Interviewer: The target is a bacterial acid sugar phosphatase.

Target sequence: MRPLAEIRCFLLDLDGTVYLGDRLIPGAREFIDALRRLGRRYCFLTNNSSRSKAAYVDKLTRLGIAVEPGQVMTSGEATALYLKARQPGARIFLLGTEDLAREFVQHGFALVDKAGQPDWVVLGFDTTLTYQKLWDACDLIRQGVGYIATHPDFNCPLPGGRYMPDAGAIIAFIEASTGHRPKVIGKPNAEIIEAALALTQTPPGYSAMVGDRLYTDVAMARRAGLVSVLVLSGETRAEDLAGTPDRPDYVFPSVRELGLALERESRGEQGGEKCAGNGSGK

Starting binder: GMTEKELVEKLQEAAFEVRIRLLQMQAESFELFEALKAKAKKKGDKKAEKLVEEVQAKMNAAYFQLMVEISDIMDKLEELKEEIEKEEN

Predicted structure:
Amino acid sequence: MRPLAEIRCFLLDLDGTVYLGDRLIPGAREFIDALRRLGRRYCFLTNNSSRSKAAYVDKLTRLGIAVEPGQVMTSGEATALYLKARQPGARIFLLGTEDLAREFVQHGFALVDKAGQPDWVVLGFDTTLTYQKLWDACDLIRQGVGYIATHPDFNCPLPGGRYMPDAGAIIAFIEASTGHRPKVIGKPNAEIIEAALALTQTPPGYSAMVGDRLYTDVAMARRAGLVSVLVLSGETRAEDLAGTPDRPDYVFPSVRELGLALERESRGEQGGEKCAGNGSGK
Amino acid sequence: GMTEKELVEKLQEAAFEVRIRLLQMQAESFELFEALKAKAKKKGDKKAEKLVEEVQAKMNAAYFQLMVEISDIMDKLEELKEEIEKEEN
């Protein structure tokens, strides 16, 4: 396990780690300021493929977080980067919003309808979904066209405990009709991590994944060879750590405490190996 | 000799080992690039700094390309294994 002071890049989940809804988690701004002072890289990750990275940069900026477009990785962009490496210039039948469509075109892909003989069906969080899009996608998938989805989430939370059906629900629809499942890029899969690390120019062994979800964020970090940092400011409670097979390398109440620990270690004070595999809300 | 399933499993092991070696190479090259950048910065050699960063970026892009190819290979090997198991049922 790498000490905090030796970590060069921090991959950061958004909801439950940096903000909740439209409000920052207390200390998030100070944490990002500390990363900048110490010359550490950071990149924000999100599974939501319905909006461009520009929308997330705007939101984070409005909340007072220093961020550039090169410091955000959406599952939509990660999917485009994956396909660009595998088959540049491929013809894409897209189940996605106009924002996602624009992003694929910017990465050199041709967007086509079913008659355009697509190489890939790409499924995102398509708030513009129609029955005809689903029918066409199912036909293409049955014919053996490649099938990839930006992320697996069934629901996108809304205020008041409500939900929007997300890409995972659409995956289930298509599976029920075709019997086929897509390759999935976004969390908890390693491909989004690999895209973010390529963007930040830092290998997994010098990078940390910081998130609030034990099974998703911590497990993903371990499989991808990253330092895993769990924060208790979101979904996971301290009592959930007992007996988990996915033990985080570090546990903090929030990114505020992570930032303070990082600054202490960087001054040469005693370090962050003391919590290896022993999760508590310190 | 080996059954079809055992042959696929050996190939899965080989693909996984390639992934592990790529992760090791990424970490090793990172350390070398950081050392070169530190030396160039201490001397104030901006041209060397920029060249090291350019080479590092190209090398990291190559690692990403290879990780994508390994991911595809592992997916296809799992699909092959499932096809073999379906024929047994």
């Amino acid at each position: 396990m790498r000490p905090l002071a030796e970590i060069r890049c921090f991959l950061l989940d958004l909801d439950g780690t940096v903000y909740l809804g439209d409000r920052l988690i207390p200390g998030a701004r100070e944490f990002i300021d500390a990363l900048r002072r110490l010359g550490r890289r950071y990149c924000f990750l999100t599974n939501n493929s319905s909006r461009s990275k520009a929308a997330y940069v705007d939101k984070l900026t409005r909340l007072g977080i220093a961020v550039e477009p090169g410091q955000v990785m959406t599952s939509g962009e990660a999917t485009a980067l994956y396909l660009k490496a595998r088959q540049p210039g491929a013809r894409i039948f897209l189940l996605g919003t106009e924002d996602l469509a624009r992003e694929f075109v910017q990465h050199g892909f041709a967007l086509v309808d079913k008659a355009g003989q697509p190489d890939w069906v790409v499924l995102g969080f398509d708030t513009t979904l129609t029955y005809q899009k689903l029918w066409d996608a199912c036909d293409l998938i049955r014919q053996g066209v490649g099938y990839i989805a930006t992320h697996p989430d069934f629901n996108c939370p809304l205020p008041g405990g409500r939900y929007m059906p997300d890409a995972g629900a659409i995956i289930a629809f298509i599976e029920a009709s075709t019997g086929h499942r897509p390759k999935v890029i976004g969390k908890p899969n390693a491909e989004i991590i690999e895209a973010a690390l390529a963007l930040t120019q830092t290998p997994p062994g010098y990078s940390a994944m910081v998130g609030d979800r034990l099974y998703t964020d911590v497990a993903m970090a371990r499989r991808a060879g990253l330092v895993s940092v769990l924060v208790l400011s979101g979904e996971t409670r301290a009592e959930d750590l007992a007996g988990t097979p996915d033990r985080p390398d570090y546990v903090f109440p929030s990114v505020r405490e992570l930032g303070l620990a990082l600054e202490r270690e960087s001054r040469g004070e005693q370090g962050g190996e003391k919590c290896a595999g022993n999760g508590s809300g310190k | 000799g080996m059954t079809e399933k055992e042959l696929v499993e050996k190939l899965q092991e080989a693909a996984f080992e390639v992934r592990i070696r790529l992760l090791q190479m990424q970490a090793e090259s990172f350390e070398l690039f950081e050392a070169l950048k530190a030396k160039a910065k201490k001397k104030g050699d901006k041209k060397a700094e920029k060249l090291v960063e350019e080479v590092q970026a190209k090398m990291n892009a190559a690692y990403f390309q290879l990780m994508v190819e390994i991911s595809d290979i592992m997916d296809k090997l799992e699909e092959l294994k499932e096809e073999i198991e379906k024929e047994e049922n």

Designer: All structures and outcomes here are computed, and none has been confirmed by experiment.

Interviewer: The first step changes the binder with E31D and Q65D. E31, in helix 1, hydrogen-bonds to target Y206; Q65, in helix 2, to the backbone of target A85. Is binding preserved?

Designer: No, predicted binding is reduced, with no reliable placement. Aspartate may be too short for either bond.

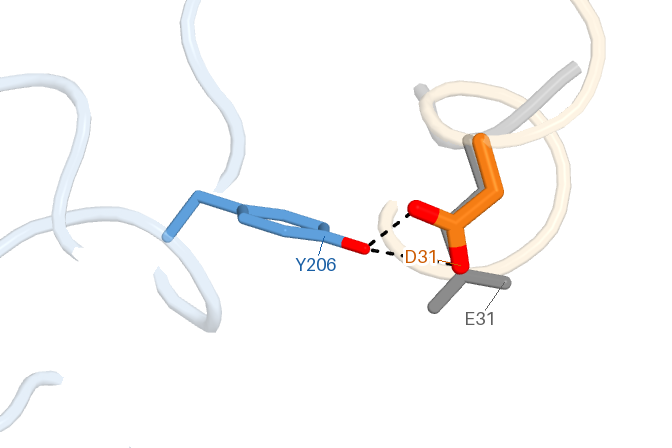
E31D beside target Y206, with the old side chain gray, the new one orange and target residues blue. Only one of the repeated predictions is pictured each time, with dashes for its possible hydrogen bonds; some don't hold up in repeat predictions, and the text doesn't count them.

Interviewer: Binder Q26 grazes target P203 and P204, while F64 rests against target L81, A85, E194, A195 and A198. Would Q26Y with F64W tighten or loosen the grip?

Designer: Loosen it greatly, in the prediction, leaving the pose uncertain. Tryptophan might crowd that helical patch, though either change could be responsible.

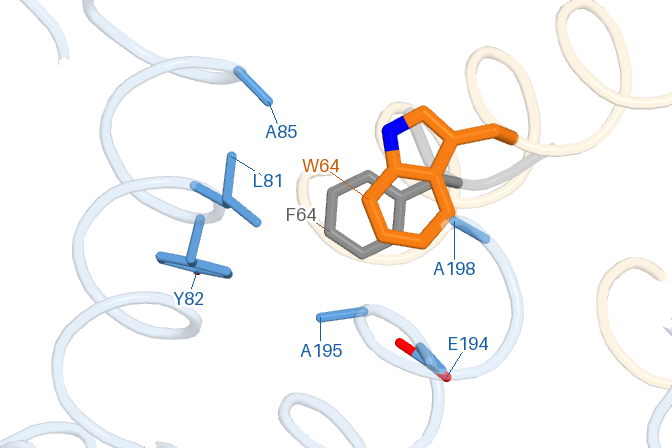
F64W among target L81, Y82, A85, E194, A195 and A198.

Interviewer: Binder F30 lies against target R8, T202, P203 and Y206, and D72 forms a salt bridge with target R86. Does F30M with D72Y gain affinity?

Designer: No, predicted affinity drops sharply, and no clear pose emerges. Losing a flat ring, a charge pair or both could explain it.

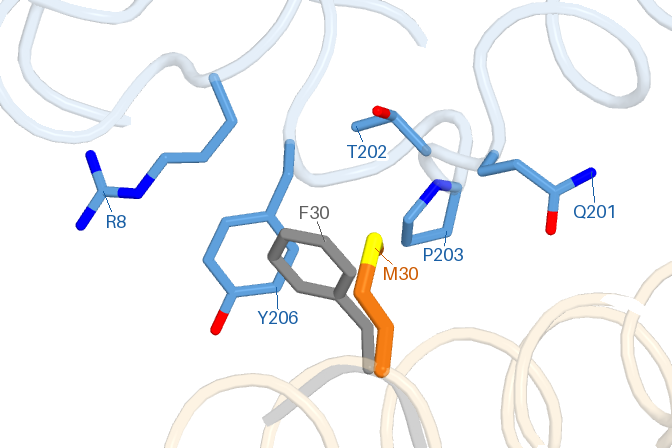
F30M, overlaid on the earlier pose, near target R8, P203 and Y206.

Interviewer: Binder R19 pairs with target E194, and S71 hydrogen-bonds to target K183 and E191. Does R19P with S71A show enhanced affinity over the incumbent?

Designer: No, computed affinity is much diminished, without a dependable pose. Both polar groups go, and proline probably disturbs helix 1.

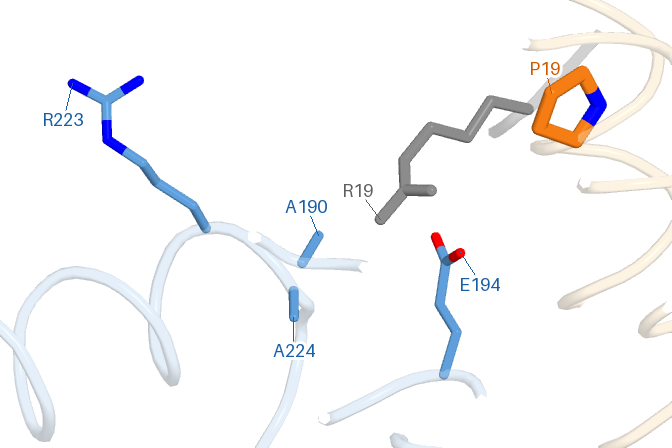
R19P near target E194, R223 and A224.

Interviewer: Binder L23 touches target P204, and K37 sits near the similarly charged target R41. Does binding survive L23F with K37R?

Designer: Yes, predicted binding is essentially preserved, so the incumbent stays. F23 also reaches target A224, while R37 makes no lasting contact. A ring seems to fit at 23 without obvious benefit.

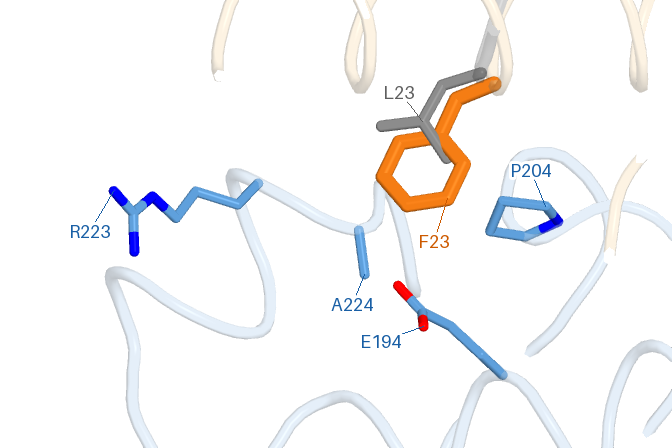
L23F near target P204 and A224.

Interviewer: Next come L23Y, over target P204; F64Y, on the patch around target A85; and E79K, which has no regular partner. Tighter or looser?

Designer: Much tighter, by prediction, and this becomes the incumbent. Y23 lies against target E194, P204 and A224 and hydrogen-bonds to E194. Y64 bonds to the backbone of target Y82, while K79 stays unengaged. Binder R19 adds a salt bridge to target E191, which S71 now leans on, and A27 meets target P203. The tyrosines plausibly help by combining ring packing with hydrogen bonds, but no change is isolated.

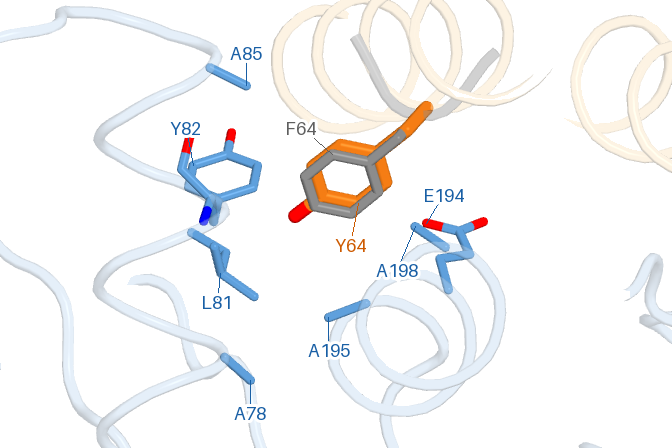
F64Y among target Y82, A85, E194, A195 and A198.

Interviewer: Binder R19 now bridges target E191 and E194, and Y23 bonds to E194. Is R19P with Y23K a gain in affinity?

Designer: No, it reduces predicted affinity. K23 still touches target P204 and A224 and bonds to the backbones of R223 and A224, but P19 has no stable partner. Binder F30 gains target T202, while A27 and S71 lose packing. Giving up those links to the glutamates, or straining the helix, probably outweighs the new bonds.

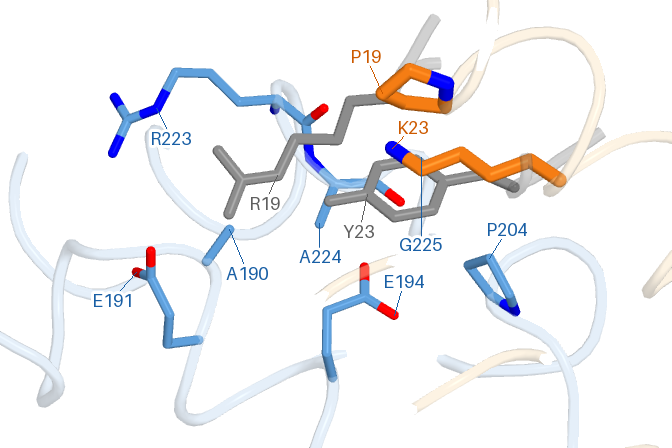
Y23K and R19P near target E191, E194, P204, R223 and A224.

Interviewer: In helix 2, A57 only brushes target Q201, and M67 rests on target E194. Does A57L with M67L improve on the incumbent?

Designer: Yes, modelled affinity is enhanced, and both carry forward. L57 now packs against Q201, and L67 keeps the E194 contact. Leucine may fill a gap at 57 or offer a less flexible surface at 67.

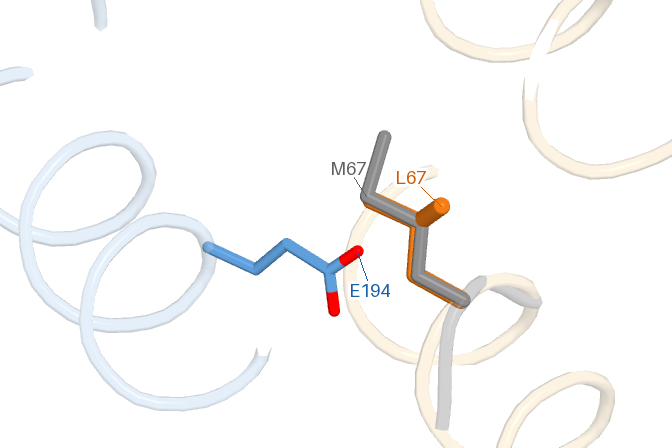
M67L beside target E194.

Interviewer: Binder F30 touches target R8, P203 and Y206; L57 touches target Q201; D72 pairs with target R86. Is binding preserved with F30Y, L57F and D72P?

Designer: No, it is predicted to weaken. All three keep their neighbours, but P72 cannot form the salt bridge and may bend helix 2. Binder E34 also loses a bridge to target R8, and S71 its packing on E191.

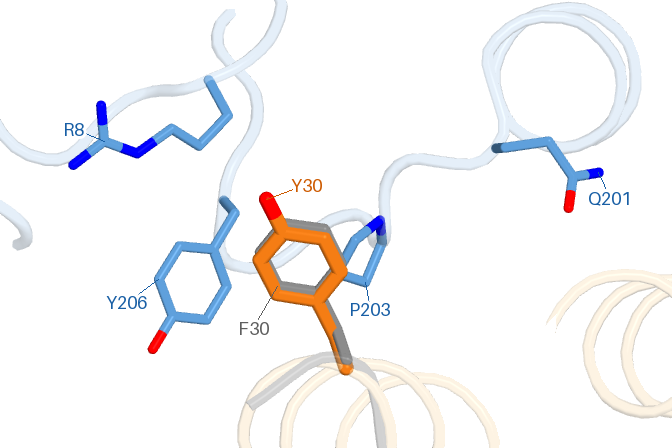
F30Y near target R8, P203 and Y206.

Interviewer: Binder Y64 covers the A85 patch, L67 touches target E194, and D75 pairs with target K183. What would Y64N, L67M and D75E do to the grip?

Designer: Loosen it severely, the prediction says, with no trustworthy placement. Methionine served at 67 earlier and glutamate keeps the charge, so I suspect the lost ring at 64.

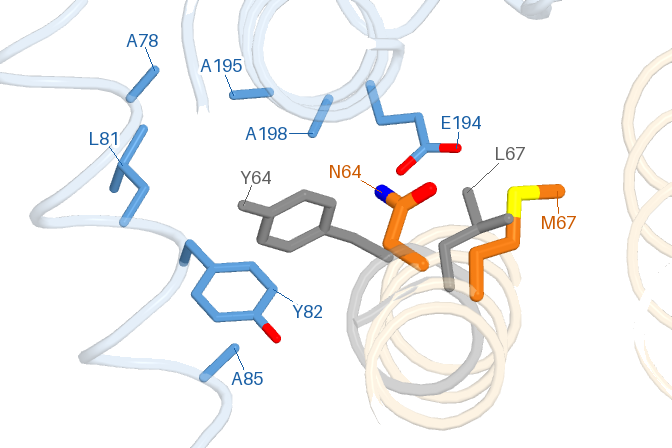
Y64N and L67M, overlaid on the earlier pose, near target Y82, A85 and E194.

Interviewer: Binder Y23 bonds to target E194, Q26 rests on target P203 and P204, and K76 sits near positively charged target R86. Do Y23F, Q26W and K76E raise affinity?

Designer: No, computed affinity falls. W26 additionally reaches target L197 and T202, and E76 removes the like charge without finding a partner. But F23 loses E194, and binder R19 trades its E191 bridge for a bond to target R223's backbone. That suggests the hydroxyl at 23 matters, though it isn't isolated.

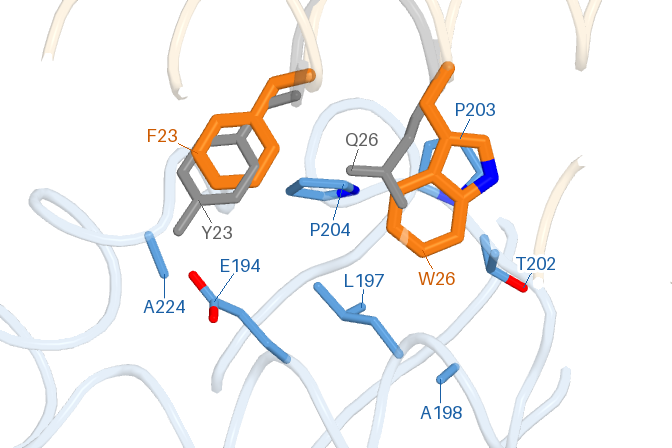
Y23F and Q26W near target E194, L197, T202, P203 and P204.

Interviewer: Now F30Y, against target R8, P203 and Y206, comes with K41R, at a binder position lacking steady contact. Is affinity enhanced?

Designer: No, predicted affinity is comparable, and the incumbent stays. Y30 keeps those neighbours and R41 remains free, although the E34 bridge to target R8 disappears again. So the earlier decline involving F30Y more likely came from L57F or D72P.

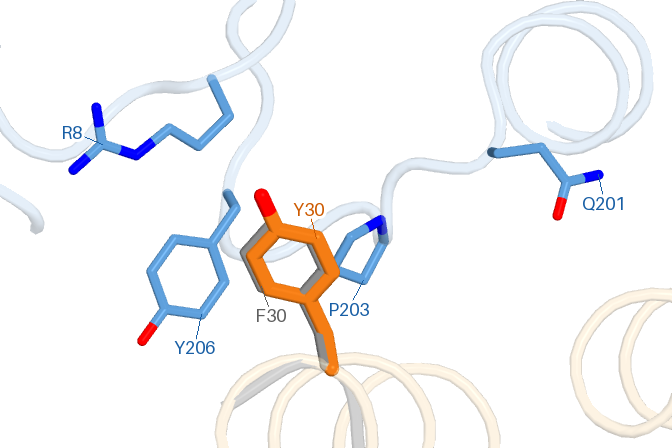
F30Y beside target R8, Q201, P203 and Y206.

Interviewer: Does binding withstand F30I, Q65I and L67M? The old residues meet the target's P203 patch, A85 backbone and E194, respectively.

Designer: No, predicted binding is greatly reduced, and the pose is unresolved. Isoleucine offers neither a ring at 30 nor a side-chain hydrogen bond at 65; either loss might matter.

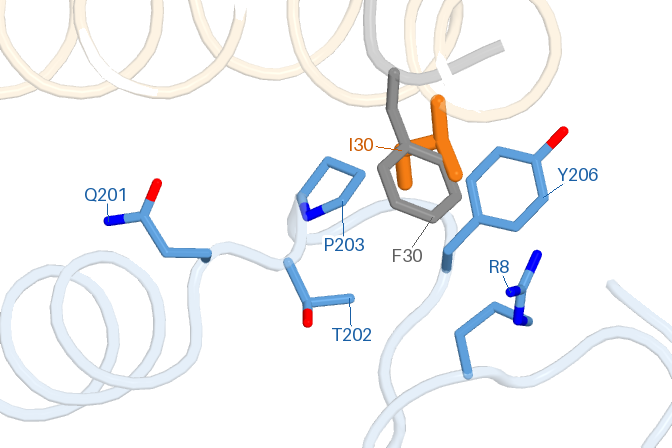
F30I, overlaid on the earlier pose, near target R8, P203 and Y206.

Interviewer: Binder Q26 touches the two target prolines, E31 bonds to target Y206, and D75 bridges to target K183. Would Q26I, E31M and D75Q tighten or loosen the hold?

Designer: Loosen it markedly, as modelled, with no convincing pose. Removing the acids at 31 and 75 plausibly costs polar anchors on both helices, although I26 could contribute.

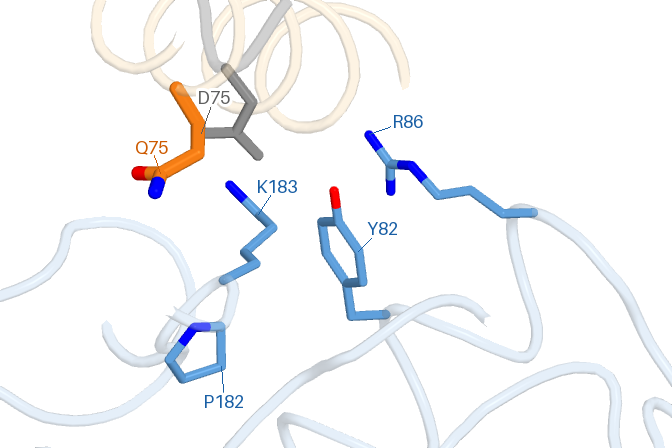
D75Q near target Y82, R86 and K183.

Interviewer: Which design is best overall?

Designer: The one carrying L23Y, A57L, F64Y, M67L and E79K. It has a confidently modelled interface and is predicted to bind far better than the start.

Final binder: GMTEKELVEKLQEAAFEVRIRLYQMQAESFELFEALKAKAKKKGDKKAEKLVEEVQLKMNAAYYQLLVEISDIMDKLEKLKEEIEKEEN

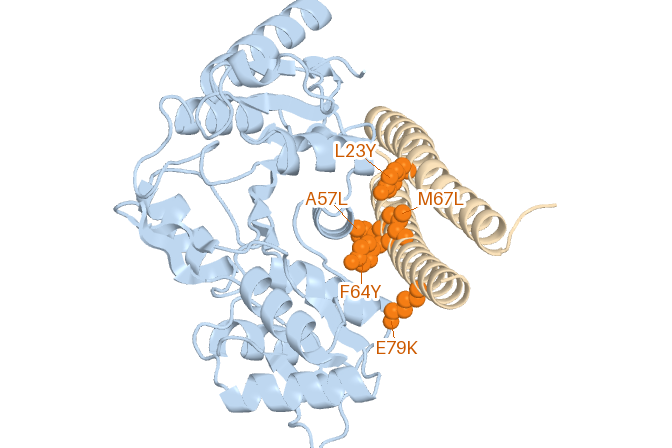
The final complex, with target pale blue, binder pale orange and side chains differing from the start as orange spheres.

Interviewer: What does this target want from a binder?

Designer: The predictions favor tyrosines at binder positions 23 and 64, which pack while bonding to target E194 and the Y82 backbone. They favor phenylalanine or tyrosine at 30 over target P203, and leucines at 57 and 67 against target Q201 and E194.

Around these, they favor keeping the binder's polar links: R19 to target E191 and E194, E31 to Y206, Q65 to the A85 backbone, S71 to K183 and E191, D72 to R86, and D75 to K183.

They disfavor helical prolines, nonaromatic residues at 30, tryptophan or asparagine at 64, and trading polar anchors for bulk. Since changes always came in groups, each single-position preference remains an inference.